Side-chain swaps in a minibinder against a RING-type E3 ubiquitin transferase

The target was a RING-type E3 ubiquitin transferase from rosids.

Target sequence, possibly a single domain: MKKLQSALQVMQLQFKETKLLVQKEREAAKREAERAPVIQEVPVVDHALLEKFTSENEKLKTLVSSLEKKIDETEKRYEEANKISEERLKL

Starting minibinder: DFEIIPKAIELARKILKEIIELITAPPPTPEEAEKIRQIAGELIAILAELLEETNKAIDEEKASQ

Computed backbone of the complex, before any changes:
């Protein structure tokens, strides 16, 4: 239990820092897109690259669905354990 | 005692929501798309570790019953 509390505090900080990094990356990309391109104007390889992005995104969506199921299972396990603990206190 | 486990589950759901937002937003460039996928991977790693520690805490609670 105390290890989870310490891990939770560390992971909350890591999560907050990662969210700030995401915001910084998206703001930088927006500013870059608003500037005139200097080096390369016309992409030569486009269909293979687009298909790669689509495939990788679908893999992440599948992983996200699996993670959501794992969170649901963890919550159910906690609810079951908590219910048993509550019933024992009635004695 | 038991209140830390619900907080861990709530954080896991917040991390999952952020991952979903990252992968559903259209990236503006291929370079930014790669950076965002790398960041999503970092969030996935944090979420997996959080669930592992949370399940260990649940196991400890069950063992004490």
């Amino acid at each position: 239990m105390k290890k989870l509390q310490s891990a939770l505090q560390v992971m909350q900080l890591q999560f907050k820092e990662t969210k700030l990094l995401v915001q910084k990356e998206r703001e930088a990309a927006k500013r870059e897109a608003e500037r005139a391109p200097v080096i390369q104007e016309v992409p030569v390889v486009d269909h293979a690259l687009l298909e790669k992005f689509t495939s990788e995104n679908e893999k992440l969506k599948t992983l996200v669905s699996s993670l959501e199921k794992k969170i649901d299972e963890t919550e159910k396990r906690y609810e079951e354990a908590n219910k048993i603990s509550e019933e024992r206190l009635k004695l | 005692d038991f209140e830390i486990i619900p907080k861990a589950i709530e954080l896991a759901r917040k991390i999952l929501k952020e991952i979903i937002e990252l992968i559903t937003a259209p990236p503006p460039t291929p370079e930014e798309a790669e950076k965002i996928r790398q960041i999503a991977g970092e969030l996935i790693a944090i979420l997996a570790e959080l669930l592992e520690e949370t399940n260990k805490a649940i196991d400890e609670e069950k063992a004490s019953q």

All structures and binding effects described here were computed, and none was measured.

The first step swapped binder proline 30 to glutamine and isoleucine 58 to valine. The proline had touched target Leu49 and Phe53, and the isoleucine Thr74, Arg77 and Tyr78. Computed binding held steady, so the starting design remained the incumbent, the best design so far. Binder Gln30 lost Phe53 and Val58 lost Thr74, suggesting that neither contact was essential.

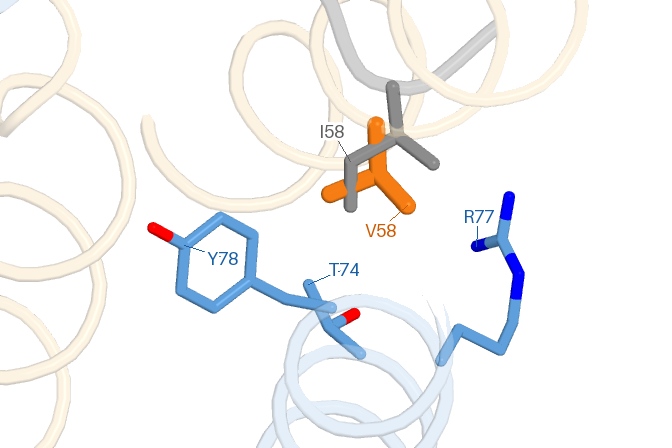
Binder isoleucine 58 to valine beside target Thr74, Arg77 and Tyr78, with the old side chain gray, the new one orange and target residues blue. Here and below, any dashes link polar atoms that lie close in one sampled model; the text counts only contacts that most of the models share.

The second step changed binder isoleucine 23 to valine and lysine 62 to isoleucine. The former had packed against target Leu60, Lys61 and Val64, with a backbone hydrogen bond to Asn57; the latter had rested on Ala81, near the like-charged Arg77. The predicted effect was neutral, and neither swap was kept. Binder Val23 retained only Leu60 and Lys61, while Ile62 hardly reached the target. Relief from repulsion may have offset the lost contacts.

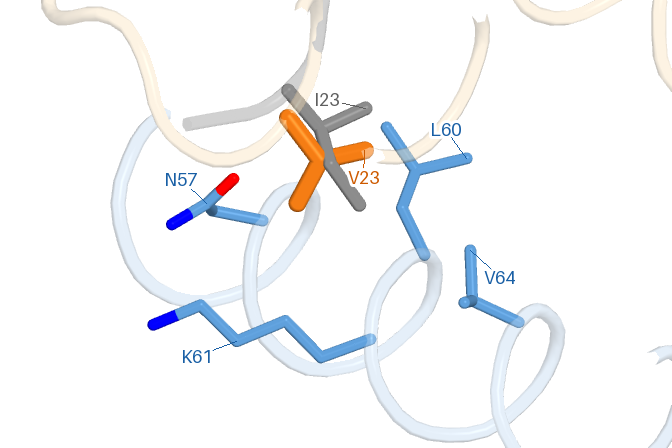
Isoleucine 23 to valine, with target Asn57, Leu60, Lys61 and Val64.

Next came binder lysine 7 to arginine, leucine 11 to phenylalanine and arginine 37 to isoleucine. The lysine had grazed target Leu8, and the leucine had sat among Leu8, Met11, Gln12 and Phe15. Binder Arg37 had lain against target Phe53 and Leu60, forming a salt bridge with Glu56. The variant only matched the incumbent in silico and was set aside. Positions 7 and 11 kept their partners, and binder Ile37 preserved the packing without the salt bridge, which therefore seemed dispensable.

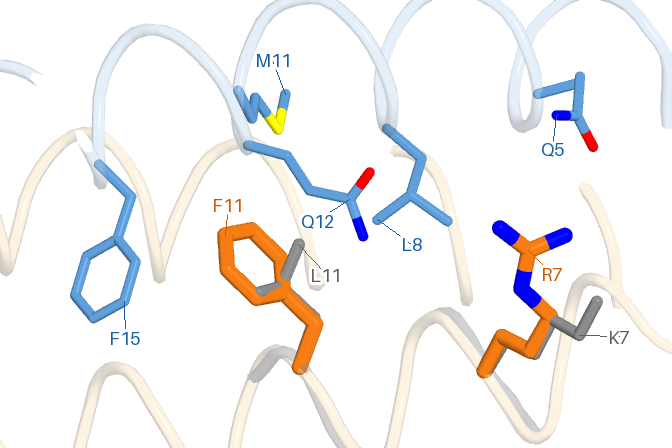
Leucine 11 to phenylalanine and lysine 7 to arginine, with target Gln5, Leu8, Met11, Gln12 and Phe15.

The fourth step swapped binder arginine 13 to tyrosine, lysine 35 to asparagine and glutamate 49 to threonine. The arginine had touched target Ile71 and formed salt bridges with Asp72 and Glu75, the lysine had paired with Glu25, and the glutamate had touched Met11. Computed binding was about the same, and the incumbent stayed. Hydrogen bonds to the same acidic residues replaced the salt bridges, perhaps compensating for them, and binder Thr49 still met Met11.

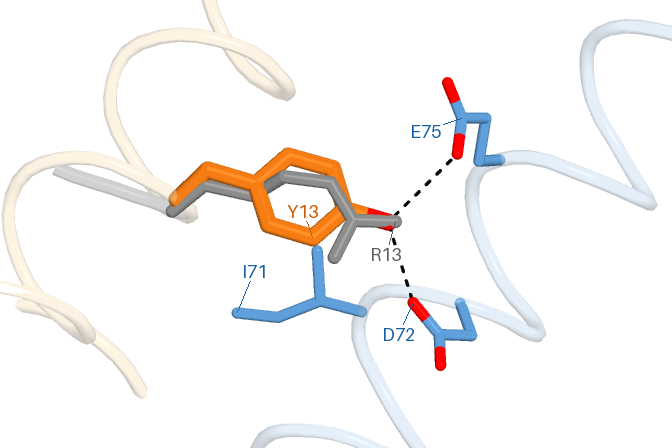
Arginine 13 to tyrosine, with target Ile71, Asp72 and Glu75.

The fifth step changed binder isoleucine 5 to phenylalanine, isoleucine 19 to glutamate and lysine 35 to phenylalanine. These had, respectively, contacted target Met1 and Tyr78, brushed Val64, and paired with Glu25. With no appreciable predicted effect, the swaps were dropped. Binder Phe5 added target Leu4, Glu19 settled against Val64, and Phe35 covered Leu21, Val22 and Glu25. The extra packing may have made up for the missing salt bridge.

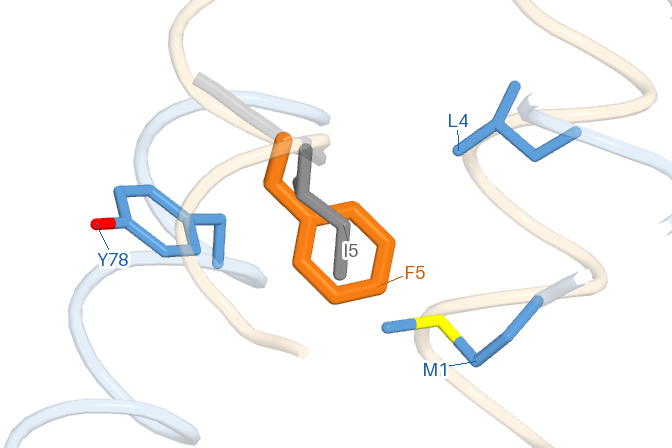
Isoleucine 5 to phenylalanine, with target Met1, Leu4 and Tyr78.

The sixth step combined binder isoleucine 23 to proline, leucine 47 to glutamine and glutamine 65 to glutamate. The isoleucine had engaged target Asn57, Leu60, Lys61 and Val64, the leucine Leu67 and Ile71, and the glutamine Ala81, Ile84 and Arg88. Computed binding went down sharply, and the variant was rejected. It could not be placed reliably on the target, so its contacts were unknown. Proline may have distorted the first helix, or a polar amide may have suited the hydrophobic Leu67 and Ile71 poorly.

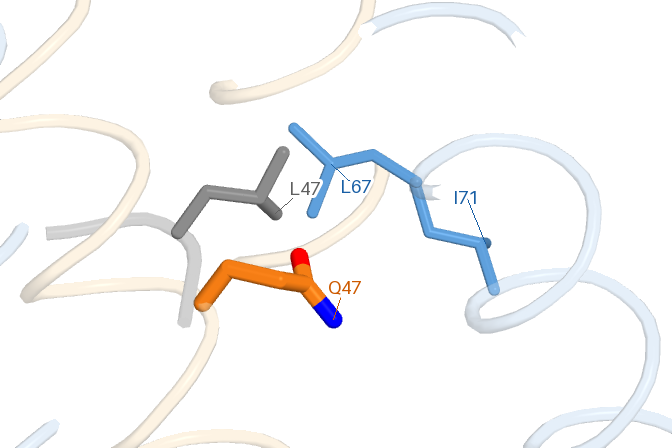
Leucine 47 to glutamine, overlaid on the incumbent's pose, with target Leu67 and Ile71.

The seventh step swapped binder isoleucine 23 to lysine, proline 30 to phenylalanine and threonine 54 to valine. The isoleucine had met target Asn57, Leu60, Lys61 and Val64, the proline Leu49 and Phe53, and the threonine Thr74. The set was predicted neither to boost nor to diminish binding and was not kept. Binder Lys23 held only Leu60 and Phe30 only Phe53, while Val54 added Leu4. Position 23 apparently could do without most of its contacts.

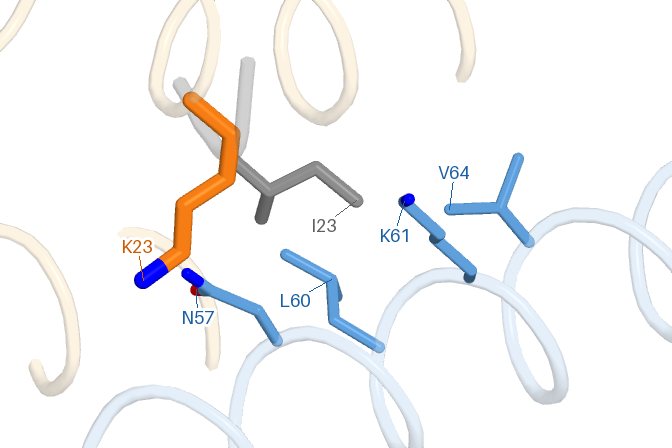
Isoleucine 23 to lysine, with target Asn57, Leu60, Lys61 and Val64.

Binder glutamate 32 to glutamine and isoleucine 44 to valine followed. The glutamate had leaned on target Ala29 and the like-charged Glu25, and the isoleucine on Leu63 and Leu67. The predicted effect was neutral, leaving the incumbent in place. Binder Gln32 formed a hydrogen bond to the backbone of target Ala28, and Val44 kept both leucines. Removing this repulsion seemed to offer little, at least alongside the smaller valine.

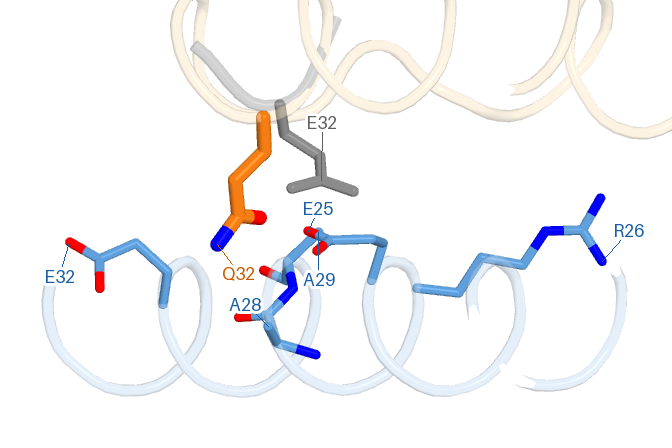
Binder glutamate 32 to glutamine, with target Glu25, Arg26, Ala28 and Ala29.

The ninth step changed binder alanine 33 to leucine and arginine 37 to isoleucine, early in the second helix. The alanine had made no lasting contact, whereas the arginine had engaged target Phe53, Glu56 and Leu60. This variant outperformed the incumbent in silico and replaced it. Binder Leu33 reached target Phe53, Thr54 and Asn57, Ile37 lay against Phe53 and Leu60, and binder Glu32 and Glu34 no longer sat close to target glutamates. A larger hydrophobic patch around Phe53 was the likely reason. Since Ile37 had appeared earlier without benefit, the leucine may have mattered more, but it was never tested alone.

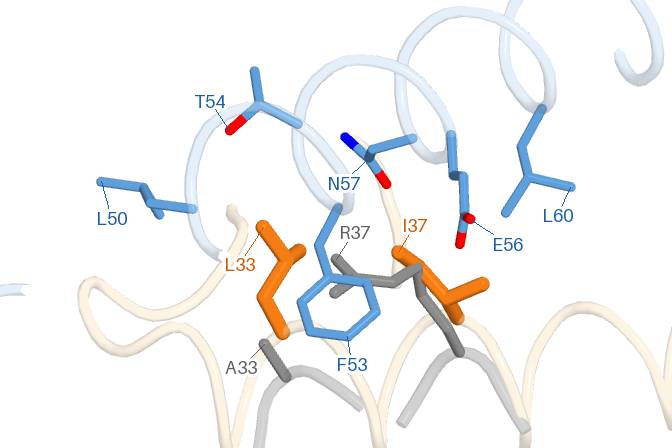
Alanine 33 to leucine and arginine 37 to isoleucine, with target Phe53, Thr54, Glu56, Asn57 and Leu60.

The tenth step swapped binder alanine 12 to arginine, leucine 16 to phenylalanine and isoleucine 23 to glycine. The alanine had faced target Ile71, the leucine Val64, Glu68 and Ile71, and the isoleucine Asn57, Leu60, Lys61 and Val64. The predicted effect was strongly negative, and the swaps were discarded. No dependable model of the complex emerged. Larger side chains may have crowded Ile71, and glycine may have loosened the end of the helix.

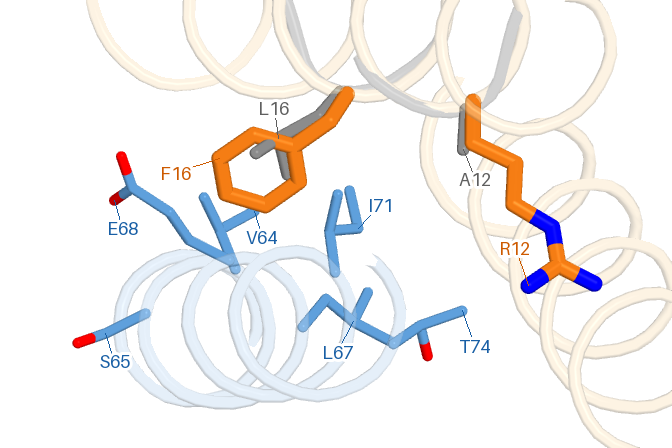
Alanine 12 to arginine and leucine 16 to phenylalanine, overlaid on the incumbent's pose, with target Val64, Leu67, Glu68 and Ile71.

The eleventh step changed binder aspartate 1 to serine, leucine 11 to phenylalanine and isoleucine 46 to methionine. The aspartate had grazed target Met1, the leucine had contacted Leu8, Met11, Gln12 and Phe15, and the isoleucine Met11 and Gln14. Computed binding went up, and all three swaps were carried forward. Binder Ser1 had no steady partner, Phe11 kept the leucine's neighbors, and Met46 extended to target Phe15. The ring and the flexible methionine may together have fitted this nonpolar surface better, although Phe11 had brought no gain with other swaps in the third step.

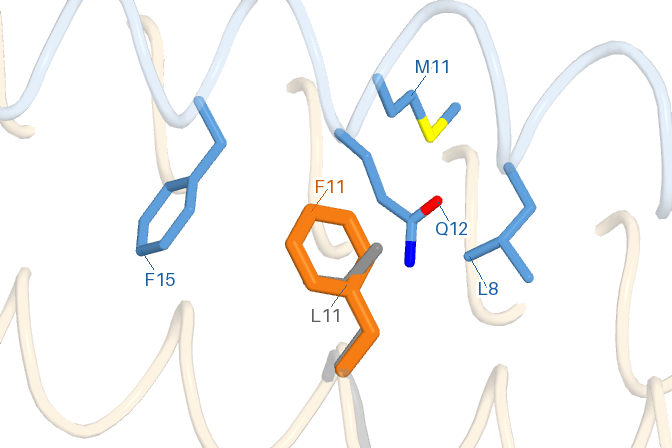
Binder leucine 11 to phenylalanine, with target Leu8, Met11, Gln12 and Phe15.

Then came binder glutamate 34 to isoleucine and leucine 50 to threonine, at positions that had touched target Phe53 and Met11, respectively. The variant was level with the incumbent in silico and was not adopted. Both new residues kept those partners, suggesting that position 50 tolerated a smaller side chain.

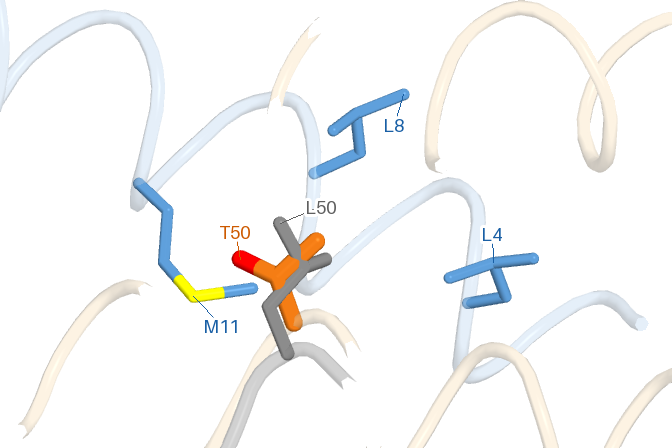
Binder leucine 50 to threonine, with target Leu4, Leu8 and Met11.

The thirteenth step swapped binder arginine 13 to histidine, leucine 51 to valine and alanine 57 to leucine. The arginine had touched target Ile71 and paired with Asp72 and Glu75, the leucine had met Lys70 and Ile71, and the alanine Met1 and Leu4. The swaps were predicted to diminish binding and were dropped. Binder His13 traded the salt bridges for a hydrogen bond to Glu75, Val51 lost Lys70, and Leu57 lost Met1. Unlike the tolerated tyrosine, histidine did not engage Asp72, though the lost packing could equally have been responsible.

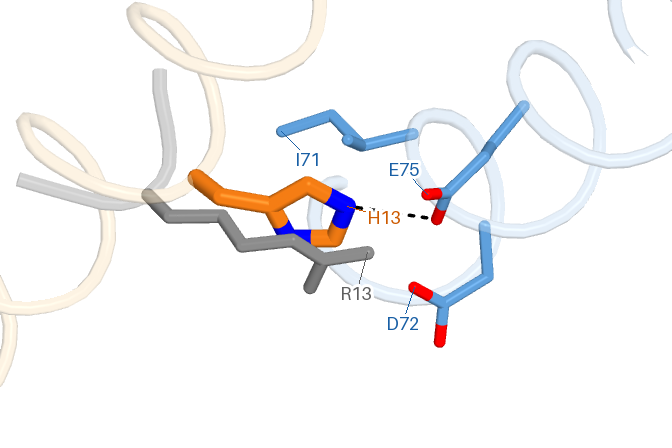
Arginine 13 to histidine, with target Ile71, Asp72 and Glu75.

The fourteenth step combined binder isoleucine 15 to tryptophan, isoleucine 58 to glutamine and lysine 62 to tyrosine. The first had rested on target Phe15, the second on Thr74, Arg77 and Tyr78, and the third on Ala81, near Arg77. The variant underperformed in silico by a wide margin and was rejected. Binder Trp15 and Tyr62 kept their packing partners, while Gln58 formed hydrogen bonds to Arg77 and the Thr74 backbone but left Tyr78. Losing that contact, which valine had preserved, or accommodating the bulky tryptophan may have hurt, but the contacts did not fully explain so large a drop.

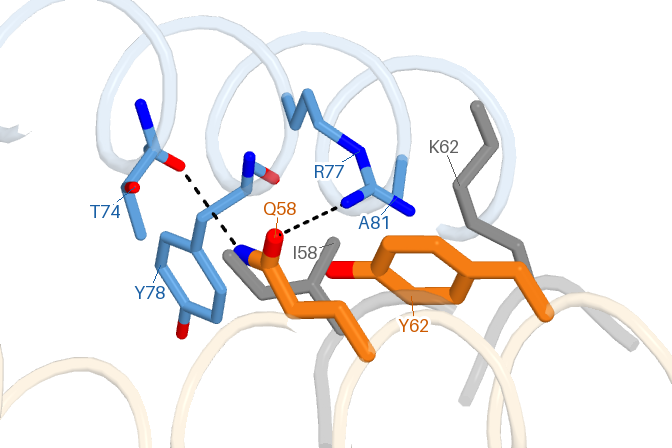
Isoleucine 58 to glutamine and lysine 62 to tyrosine, with target Thr74, Arg77, Tyr78 and Ala81.

The fifteenth step changed binder isoleucine 37 to methionine and leucine 50 to phenylalanine. The isoleucine had contacted target Phe53 and Leu60, and the leucine Met11. Computed binding went down, so the incumbent stayed. Binder Met37 exchanged Phe53 for Asn57, and Phe50 spread over target Leu4, Ala7, Leu8 and Met11. Meanwhile binder Leu43 and Met46 lost target Phe15, and Leu47 lost Ile71. The ring may have gained its contacts by prying its neighbors away.

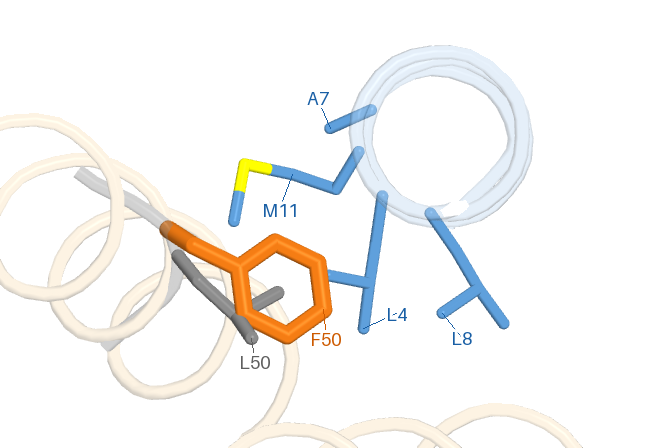
Binder leucine 50 to phenylalanine, with target Leu4, Ala7, Leu8 and Met11.

The sixteenth step swapped binder isoleucine 23 to valine, isoleucine 37 to threonine and lysine 62 to isoleucine. The first had engaged target Asn57, Leu60 and Lys61, the second Phe53 and Leu60, and the third Ala81. The predicted effect was negligible, and nothing was kept. Binder Val23 held only Leu60, Thr37 merely brushed Glu56, and Ile62 stayed on Ala81. Packing at position 37 thus seemed optional with Leu33 present.

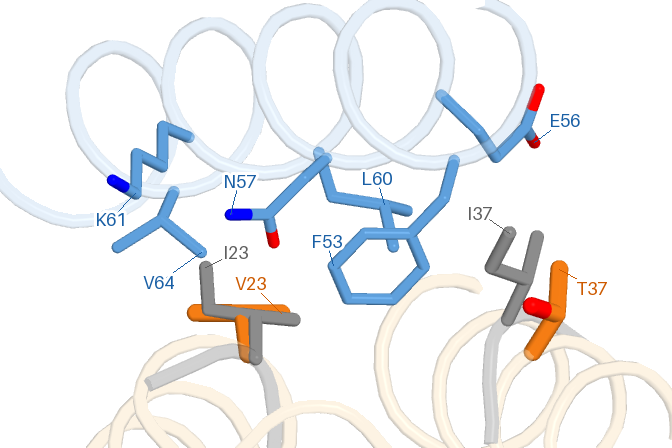
Isoleucine 23 to valine and isoleucine 37 to threonine, with target Phe53, Glu56, Asn57, Leu60, Lys61 and Val64.

The seventeenth step changed binder proline 6 to lysine, glutamate 32 to glutamine and glutamate 34 to lysine. These had, respectively, touched target Tyr78, grazed Ala29 and touched Phe53. Together the swaps were predicted to boost binding, and the variant became the incumbent. Each new residue kept the same partner, and small gains elsewhere came with small losses, so contacts did not explain the result. Removing proline may have steadied the first helix, or shedding negative charge may have suited target Glu25 and Glu56.

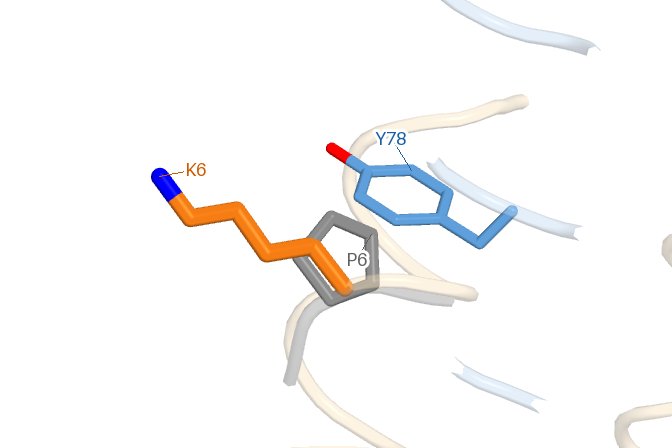
Proline 6 to lysine, with target Tyr78.

That design was the best overall and far outperformed the starting minibinder in silico. It carried Ser1, Lys6, Phe11, Gln32, Leu33, Lys34, Ile37 and Met46, and its interface was modelled with confidence.

Final sequence: SFEIIKKAIEFARKILKEIIELITAPPPTPEQLKKIIQIAGELIAMLAELLEETNKAIDEEKASQ

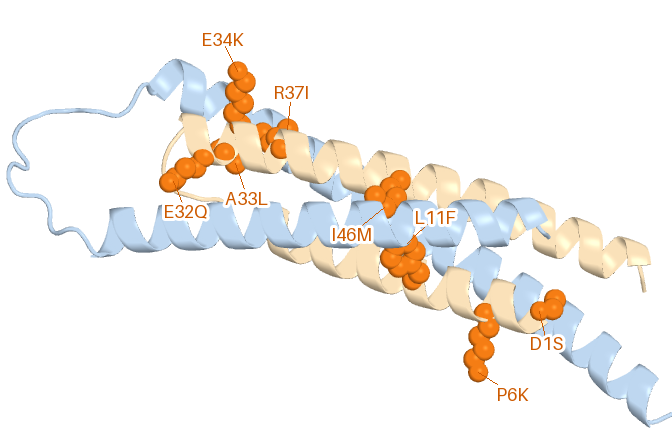
The final complex, with the target pale blue, the binder pale orange and side chains that differ from the start as orange spheres.

For this target, the predictions favored a long, mostly hydrophobic face spread over both binder helices. Binder Phe11, Ile15, Leu43 and Met46 surrounded target Phe15, and Leu33 and Ile37 met Phe53. Binder Ala12, Leu16, Leu47 and Leu51 enclosed target Ile71, and a branched nonpolar residue at position 58 covered Tyr78. At the polar margins, the predictions favored a side chain at position 13 able to reach both target Asp72 and Glu75, and the best design had no acidic residue at 32 or 34 and no proline at 6.

The swaps to avoid were inferred from combinations, so each remained only a suspect. They included added bulk at binder positions 12, 15, 16, 50 and 57, glutamine at 47 or 58, histidine at 13, valine at 51, and proline or glycine at 23. Overall, the predictions favored reaching uncovered nonpolar surface while leaving snugly packed positions undisturbed.